# Mutations of a minibinder against UPF0301 protein HUU28_01600

The binder covers a surface of strand edges, loops and short helical segments, where hydrophobic side chains lie among polar and acidic ones. This surface belongs to UPF0301 protein HUU28_01600 from Planctomycetota. All complexes described here are models, and their binding outcomes are predictions rather than measurements.

Target sequence: MAHELIVTPGVFLAAAPDLLDPNFMHSVVLLCSHSEEGAYGLVLNRASNFRAREVLGSHDTLSRSTLRVYVGGPVSLDTLQILHRAPDVIQGGLPLVPGLWIGGELDDIGRLCVDDPTRAERDVRLYLGYSGWGAGQLEGELSSGSWLPAPGKLERIFQFDTERLWRDVITDLGPEFRPLAFEPPEPEWN

Starting binder sequence: MSIRFSDGDGIQYRLNISADLLRKIMIEVLENILEFLAKMMERNGSPELREAFDRVRKALEKVE

Structure prediction before any mutation:
């Protein structure tokens, strides 16, 4: 039963160790949409050292924001996508799963960055580009074992240490997955 | 059907961002992955890690 996870919005797709595509190797993707027409997601652990002020220079308040910019995938790198968990101060966008919104008014995000930058860093994520699958493509990649589905967790979506995210998600699946998360010189016999 | 990304309803925003800036962002992301893989290879030079490193290096060469 731990393996019978329906792949719907809010699920994580952890790249299998043998998935070597540079766009996705060692990645964790948050699935945002999945239908017969295809799927869409955001890579959670491709952080950059660029900040909102460097990519949103035309926006009144975000032009001064230090929010970190991530790369959500190779499609449409000039588009900004937003995840947040601050619905009391950020309006617009859509609820994706309980406690998580996709999108949001840039003016509200900018205001949060000014009023409470620590909260903005904790509760807002900015992505350039996204990950897309055509009809049937994700299903095929799941069947071939390219992705390990895992339950989505709000604390992992907003985790500061994204370098550990893949390992943390694999470990969350249970002790039988722990060998995948370890470096080869110390295989765990659980 | 399903949730789709679109302009105008606050879901996603098209930015006026230069191709040069996007290239610099991608270079940094790929360099970070290379650094991570190099650290792992210092402890273990498995064929899988070498293949991953080579693929990321090639992707970086294409962006640069």
């Amino acid at each position: 039963m731990a393996h019978e996870l329906i792949v719907t919005p809010g699920v994580f797709l952890a790249a299998a160790p043998d998935l070597l595509d540079p766009n996705f190797m060692h990645s964790v993707v948050l699935l945002c949409s999945h239908s017969e027409e295809g799927a869409y997601g955001l890579v959670l652990n491709r952080a950059s050292n660029f900040r909102a002020r460097e990519v949103l220079g035309s926006h009144d308040t975000l032009s001064r924001s230090t929010l970190r910019v991530y790369v959500g995938g190779p499609v449409s790198l000039d588009t900004l996508q937003i995840l947040h968990r601050a619905p009391d101060v950020i309006q617009g966008g859509l609820p994706l799963v309980p406690g998580l919104w996709i999108g949001g008014e840039l003016d509200d995000i900018g205001r949060l960055c000014v009023d409470d930058p620590t909260r903005a860093e904790r509760d807002v994520r900015l992505y350039l580009g996204y990950s897309g699958w055509g009809a049937g493509q994700l299903e095929g990649e799941l069947s071939s074992g390219s992705w390990l589905p895992a339950p989505g967790k709000l604390e992992r979506i907003f985790q500061f240490d994204t370098e550990r995210l893949w390992r943390d998600v694999i470990t969350d699946l249970g002790p039988e997955f722990r060998p995948l998360a370890f470096e080869p010189p110390e295989p765990e016999w659980n | 059907m399903s949730i789709r990304f679109s302009d105008g309803d606050g879901i996603q925003y098209r930015l006026n961002i230069s191709a040069d800036l996007l290239r610099k962002i991608m270079i940094e992301v790929l360099e970070n992955i290379l650094e991570f893989l190099a650290k792992m290879m210092e402890r273990n030079g498995s064929p899988e890690l070498r293949e991953a490193f080579d693929r990321v290096r090639k992707a970086l060469e294409k962006v640069e």

The 64-residue binder presents two strands and two helices. Each design mutates the reference, meaning the best binder so far, and is compared with it. Mutations always refer to binder residues.

## Arg14Gln and Arg55Val

Arg14 forms a salt bridge with target Asp78, and Arg55 rests on target Leu20 and Pro22. The pair is predicted to have essentially no effect on binding. Gln14 hydrogen-bonds to Asp78, perhaps replacing the bridge, while Val55 keeps both contacts and adds target Met25.

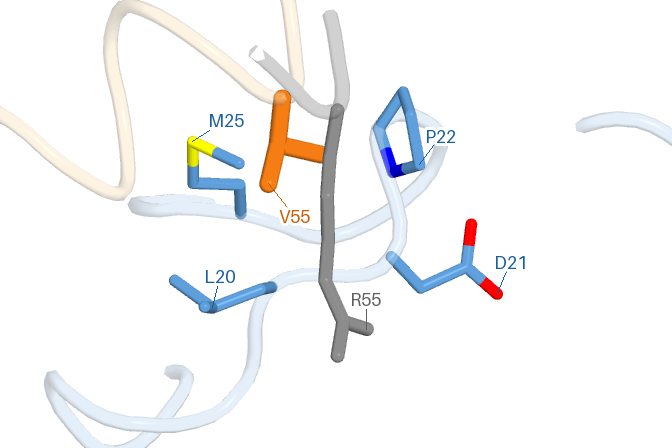
Arg55Val near target Leu20, Pro22 and Met25, with the old side chain gray, the new one orange and target residues blue. Dashes in these pictures mark polar contacts in a single prediction; the text goes by what most predictions agree on, which may be fewer bonds.

## Ser2Ile and Asn44Ala

Ser2 hydrogen-bonds to target Ser33, and Asn44 grazes target Pro185. The design is a predicted improvement and becomes the reference. The pose shifts: Ile2 lies against target Leu56, His59 and Leu106, binder Arg4 pairs with target Glu105, and Ala44 has no stable contact. Burying isoleucine plausibly helps, although neither mutation is tested alone.

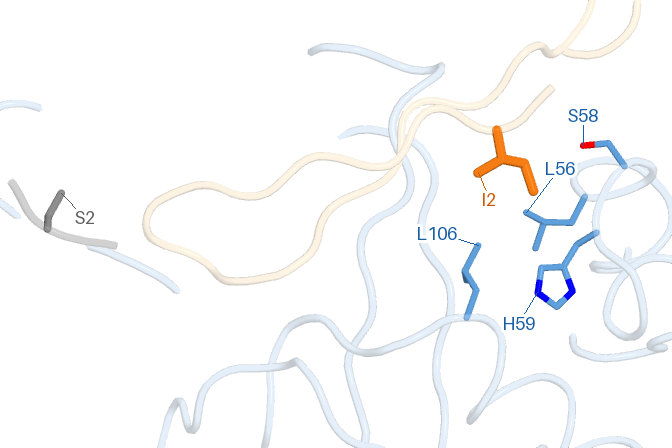
Ser2Ile near target Leu56, His59 and Leu106, with the old binder laid onto the new pose.

## Ile2Lys and Leu15Met

Ile2 occupies its new patch, while Leu15, in the second strand, contacts target Val55, Leu56 and Leu80. This binder is expected to hold the target more loosely. Met15 keeps those contacts and adds target Leu128, but Lys2 finds no lasting partner and the Glu105 bridge disappears. A charge probably suits the leucine-lined patch poorly.

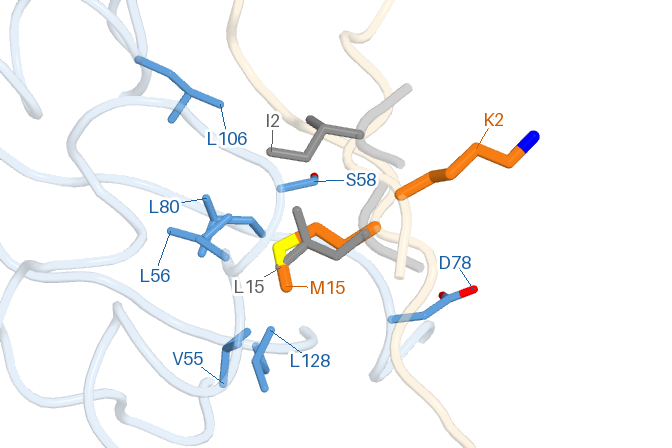
Ile2Lys and Leu15Met near target Val55, Leu56, Leu80 and Leu106.

## Asp9Ile and Glu51Ile

Asp9, in a loop, brushes target Leu94 and Ile102, and Glu51 lies against target Leu20. In the computational screen, binding is about unchanged. Ile9 meets target Tyr40 and Ile102 while Ile51 loses contact, so gain and loss may cancel.

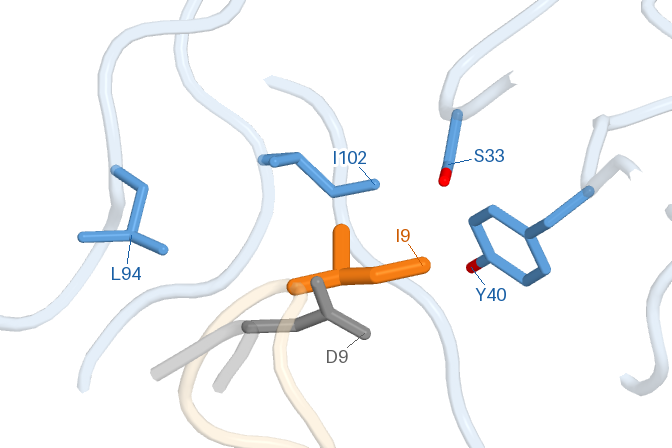
Asp9Ile near target Tyr40, Leu94 and Ile102.

## Arg4His and Leu15Ile

Arg4 pairs with target Glu105, and Leu15 combines hydrophobic packing with a backbone hydrogen bond to target Asp78. The mutations have little predicted effect. His4 loses the bridge, which therefore seems dispensable. Ile15 keeps the backbone bond and target Leu56, apparently enough for another aliphatic residue to serve.

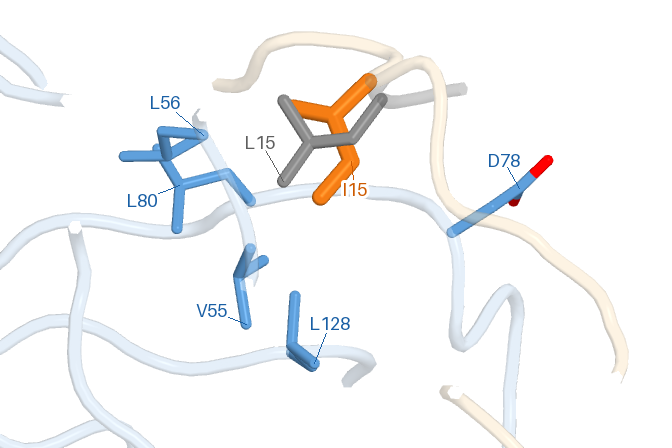
Leu15Ile near target Leu56, Asp78 and Leu80.

## Arg4Glu and Leu22Tyr

Arg4 again starts paired with target Glu105, and Leu22, in the first helix, touches target Leu77. The prediction is a regression from the reference. Glu4 has no stable contact, and Tyr22 still meets Leu77. Since histidine is tolerated at position 4, repulsion from Glu105 or the bulk of tyrosine is likelier to matter than the missing bridge.

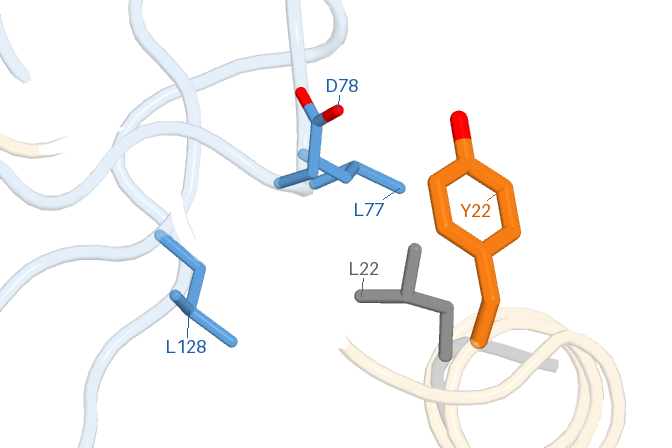
Leu22Tyr near target Leu77, Asp78 and Leu128.

## Phe5Asn and Glu51Thr

Phe5 only skims target Thr79, and Glu51 contacts target Leu20. The modelled binder attaches less tightly. Neither new residue holds a contact, and binder Ile2 and Arg4 lose partners. Position 51 has already tolerated losing its contact, so phenylalanine may be needed to steady the first strand.

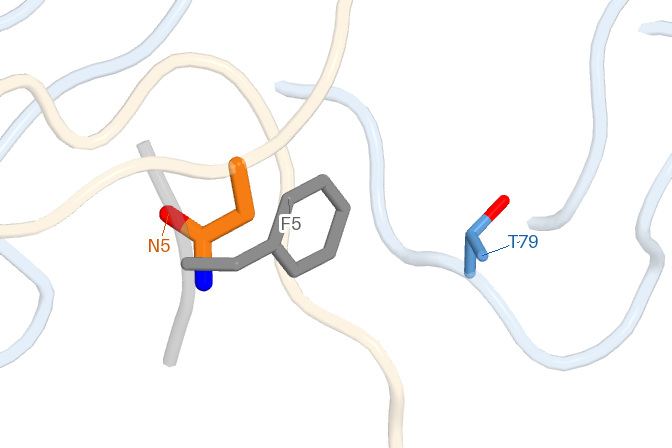
Phe5Asn near target Thr79.

## Ile17Phe and Glu28Asp

Ile17, following the second strand, contacts target Val55 and Leu128. Glu28 hydrogen-bonds to the side chain and backbone of target Asn49, between Ser48 and Phe50. The screen predicts stronger binding, making this the reference. Phe17 adds target Asp78 to its contacts, and Asp28 keeps both bonds with a shorter side chain. Fuller packing or a less mobile carboxylate could be responsible.

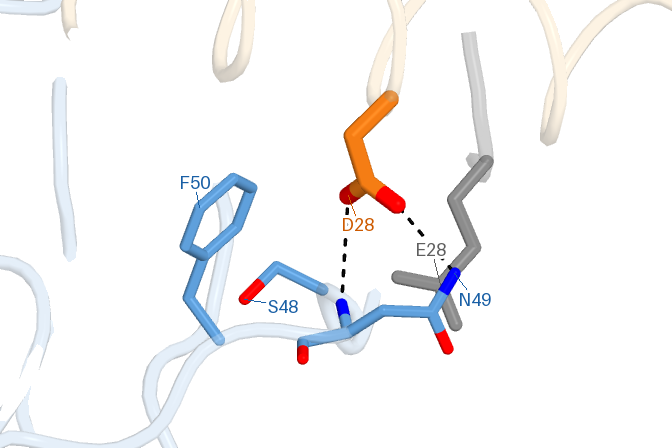
Glu28Asp near target Ser48, Asn49 and Phe50.

## Lys24Arg and Ile33Gln

In the first helix, Lys24 grazes target Phe50 and Ile33 rests on target Pro22. The pair improves predicted binding and is carried forward. Arg24 settles against Phe50, as guanidinium groups often do with aromatic rings. Gln33 keeps the proline contact and hydrogen-bonds to its backbone and to target Asn23. Both changes may contribute.

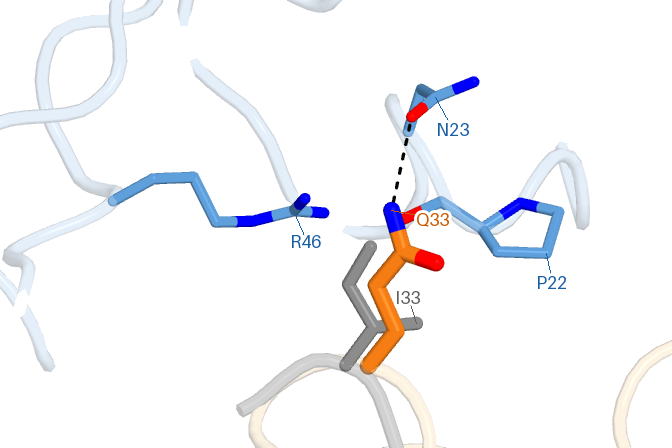
Ile33Gln near target Pro22, Asn23 and Arg46.

## Asp9Ala and Gln12Gly

Asp9 now contacts target Tyr40 and Ile102, while Gln12 lightly touches several target residues, including Leu80 and Gln81. The computed result is no real change from the reference. Ala9 meets target Tyr130 and Gly12 only brushes Leu80, suggesting that neither original side chain contributes much.

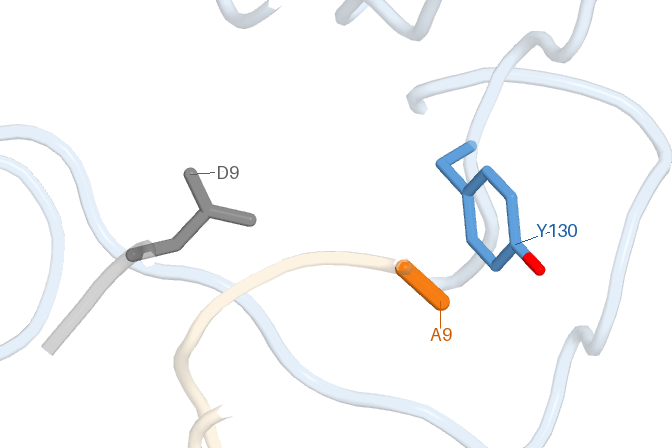
Asp9Ala near target Tyr130, with the old binder laid onto the new pose.

## Arg4His and Leu49Tyr

Arg4 bridges to target Glu105, and Leu49, in the second helix, leans on target Leu20. This design is expected to bind much like the reference. The pose shifts and Tyr49 retains Leu20, so there seems to be room for a ring. Losing the bridge to histidine is again tolerated.

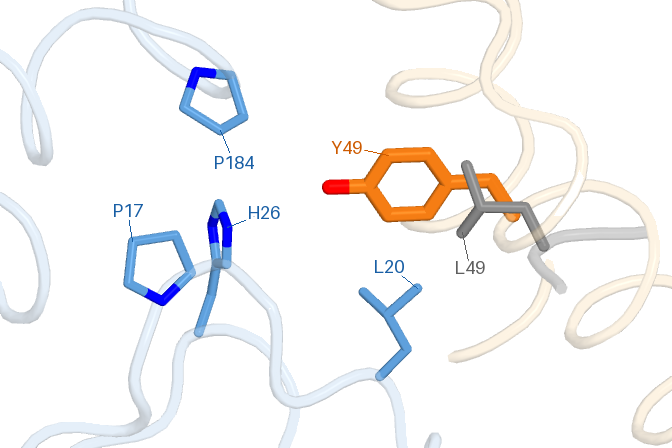
Leu49Tyr near target Pro17, Leu20 and His26.

## Ile2Ser and Leu15His

Ile2 contacts target His59 and Leu106, and Leu15 contacts target Leu56 and Leu80. The screen predicts much weaker binding. In a shifted pose, Ser2 has no stable partner, and His15 gains a hydrogen bond to target Ser58 but leaves Leu80, as does binder Tyr13. Polar residues probably serve these hydrophobic sites badly.

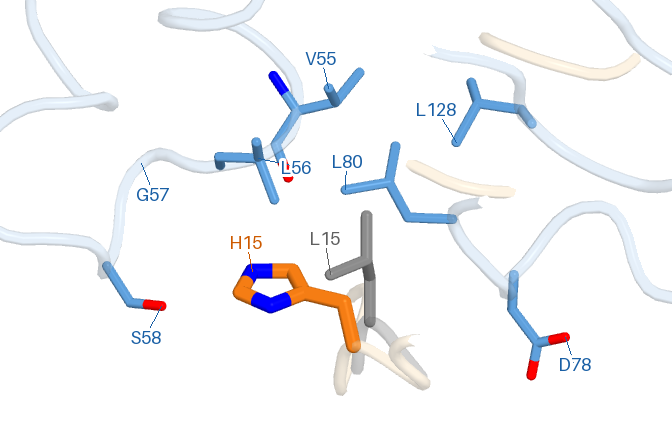
Leu15His near target Leu56, Ser58 and Leu80.

## Leu21Phe and Gln33Asp

Leu21 sits loosely by target Phe50, Glu54 and Val55, while Gln33 hydrogen-bonds to target Pro22 and Asn23. The mutations greatly weaken predicted binding. Phe21 presses on all three neighbours, but Asp33 loses both bonds. Aspartate is shorter and cannot donate to a backbone carbonyl, a plausible cause, although crowding by phenylalanine is not excluded.

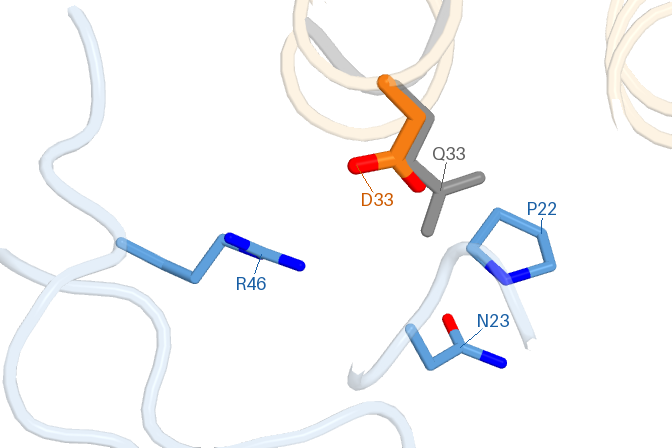
Gln33Asp near target Pro22, Asn23 and Arg46.

## Leu15His and Ile25Leu

Leu15 lies against target Leu56 and Leu80, and Ile25 against target Phe50 and Leu128. The model shows a large regression. Leu25 keeps its partners and adds target Leu77, whereas His15 again leaves Leu80 and the pose shifts. Histidine is common to two large losses, which implicates it without isolating it.

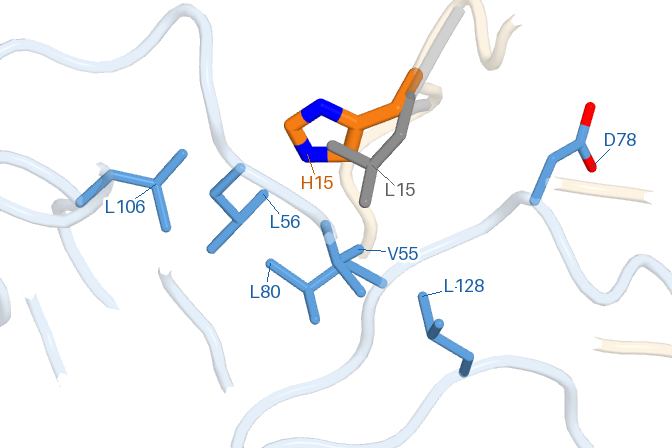
Leu15His near target Leu56, Asp78 and Leu80.

## Arg24Leu and Asp28Leu

Both original residues touch target Phe50, and Asp28 also hydrogen-bonds to target Asn49. This binder is predicted to hold the target far more loosely. Both leucines reach Phe50, but the Asn49 bonds vanish. Hydrophobic contact apparently cannot replace them, though losing arginine may add to the cost.

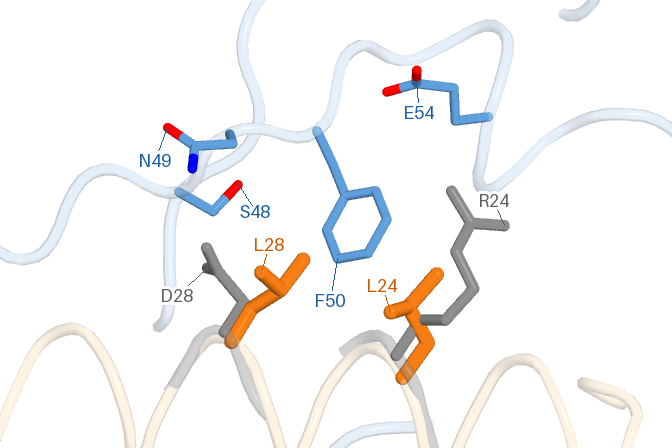
Arg24Leu and Asp28Leu near target Asn49, Phe50 and Glu54.

## Met26Ile and Phe36Ala

Met26 just reaches target Leu77, and Phe36 covers target Met25 and His26. The screen leaves predicted binding about the same. Ile26 remains marginal, and Ala36 only grazes Met25. Despite its size, the ring seems to contribute little.

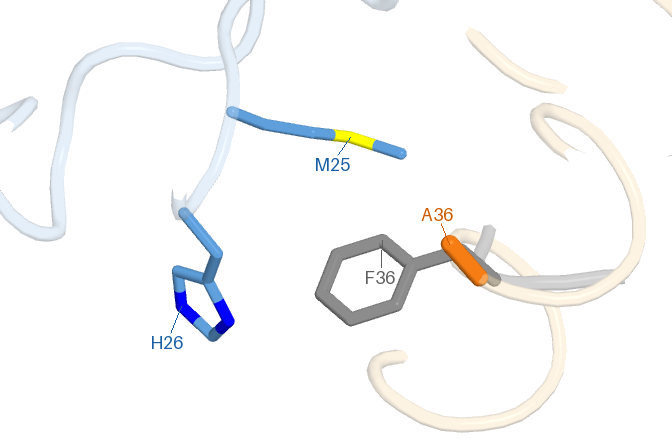
Phe36Ala near target Met25 and His26.

## Ile11Asn and Asp28Val

Ile11 forms backbone hydrogen bonds with target Gly92 and Gly104 and lies against them and Glu105. Asp28 bonds to target Asn49. The pair sharply weakens modelled binding. Asn11 loses its backbone bonds and firm contacts, while Val28 retains only target Phe50. Either loss could matter, but both designs with a nonpolar residue at 28 fare poorly.

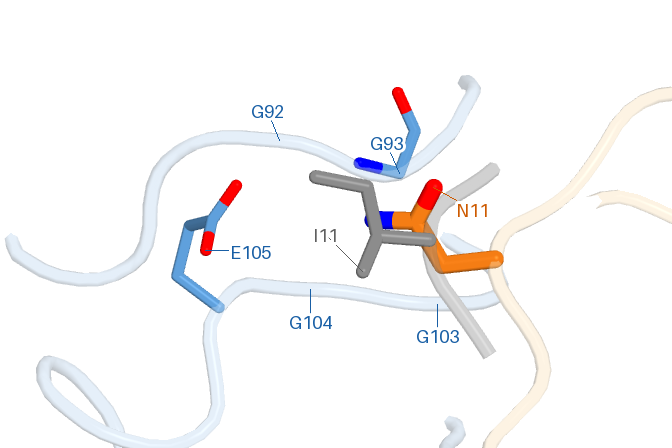
Ile11Asn near target Gly92, Gly104 and Glu105.

## The final design and what the target favors

The best design carries Ser2Ile, Asn44Ala, Ile17Phe, Glu28Asp, Lys24Arg and Ile33Gln. It is predicted to bind far better than the starting binder, with a confidently modelled interface.

Final binder sequence: MIIRFSDGDGIQYRLNFSADLLRRIMIDVLENQLEFLAKMMERAGSPELREAFDRVRKALEKVE

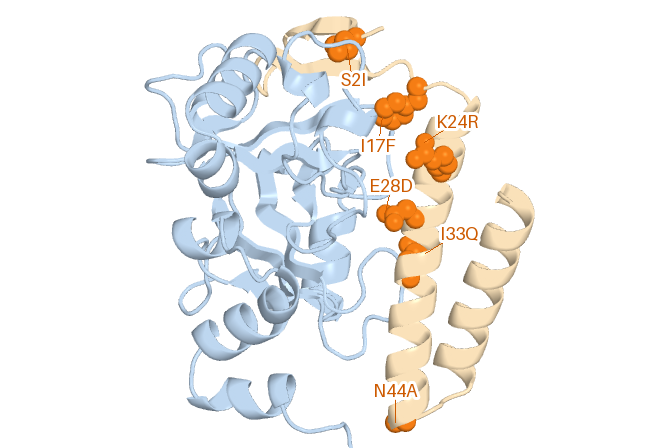
The whole final complex, with the target pale blue, the binder pale orange and side chains that differ from the start as orange spheres.

Because mutations come in pairs, preferences at single positions remain inferences. The predictions favor a strand anchored through the backbones of binder Ile11, Tyr13 and Leu15, which bond to target Gly92, Gly104, Leu80 and Asp78. Around it they favor hydrophobic side chains: isoleucine at 2 against target His59 and Leu106, phenylalanine at 5, leucine or isoleucine at 15 against target Leu56, and phenylalanine at 17 against target Val55 and Leu128.

Along the first helix, they favor specific polar partners: aspartate at 28 for target Asn49 and glutamine at 33 for target Pro22 and Asn23, with Arg24 and Ile25 against target Phe50. Binder positions 9, 12, 14, 26, 36, 49 and 55 tolerate the changes tried, and the salt bridge from Arg4 appears optional.

The predictions disfavor polar replacements at 2, 5, 11 and 15, nonpolar residues at 28 and aspartate at 33, and possibly glutamate at 4 or aromatic rings at 21 and 22. An added contact seems to count for little when hydrophobic burial or well-placed hydrogen bonds are lost alongside it.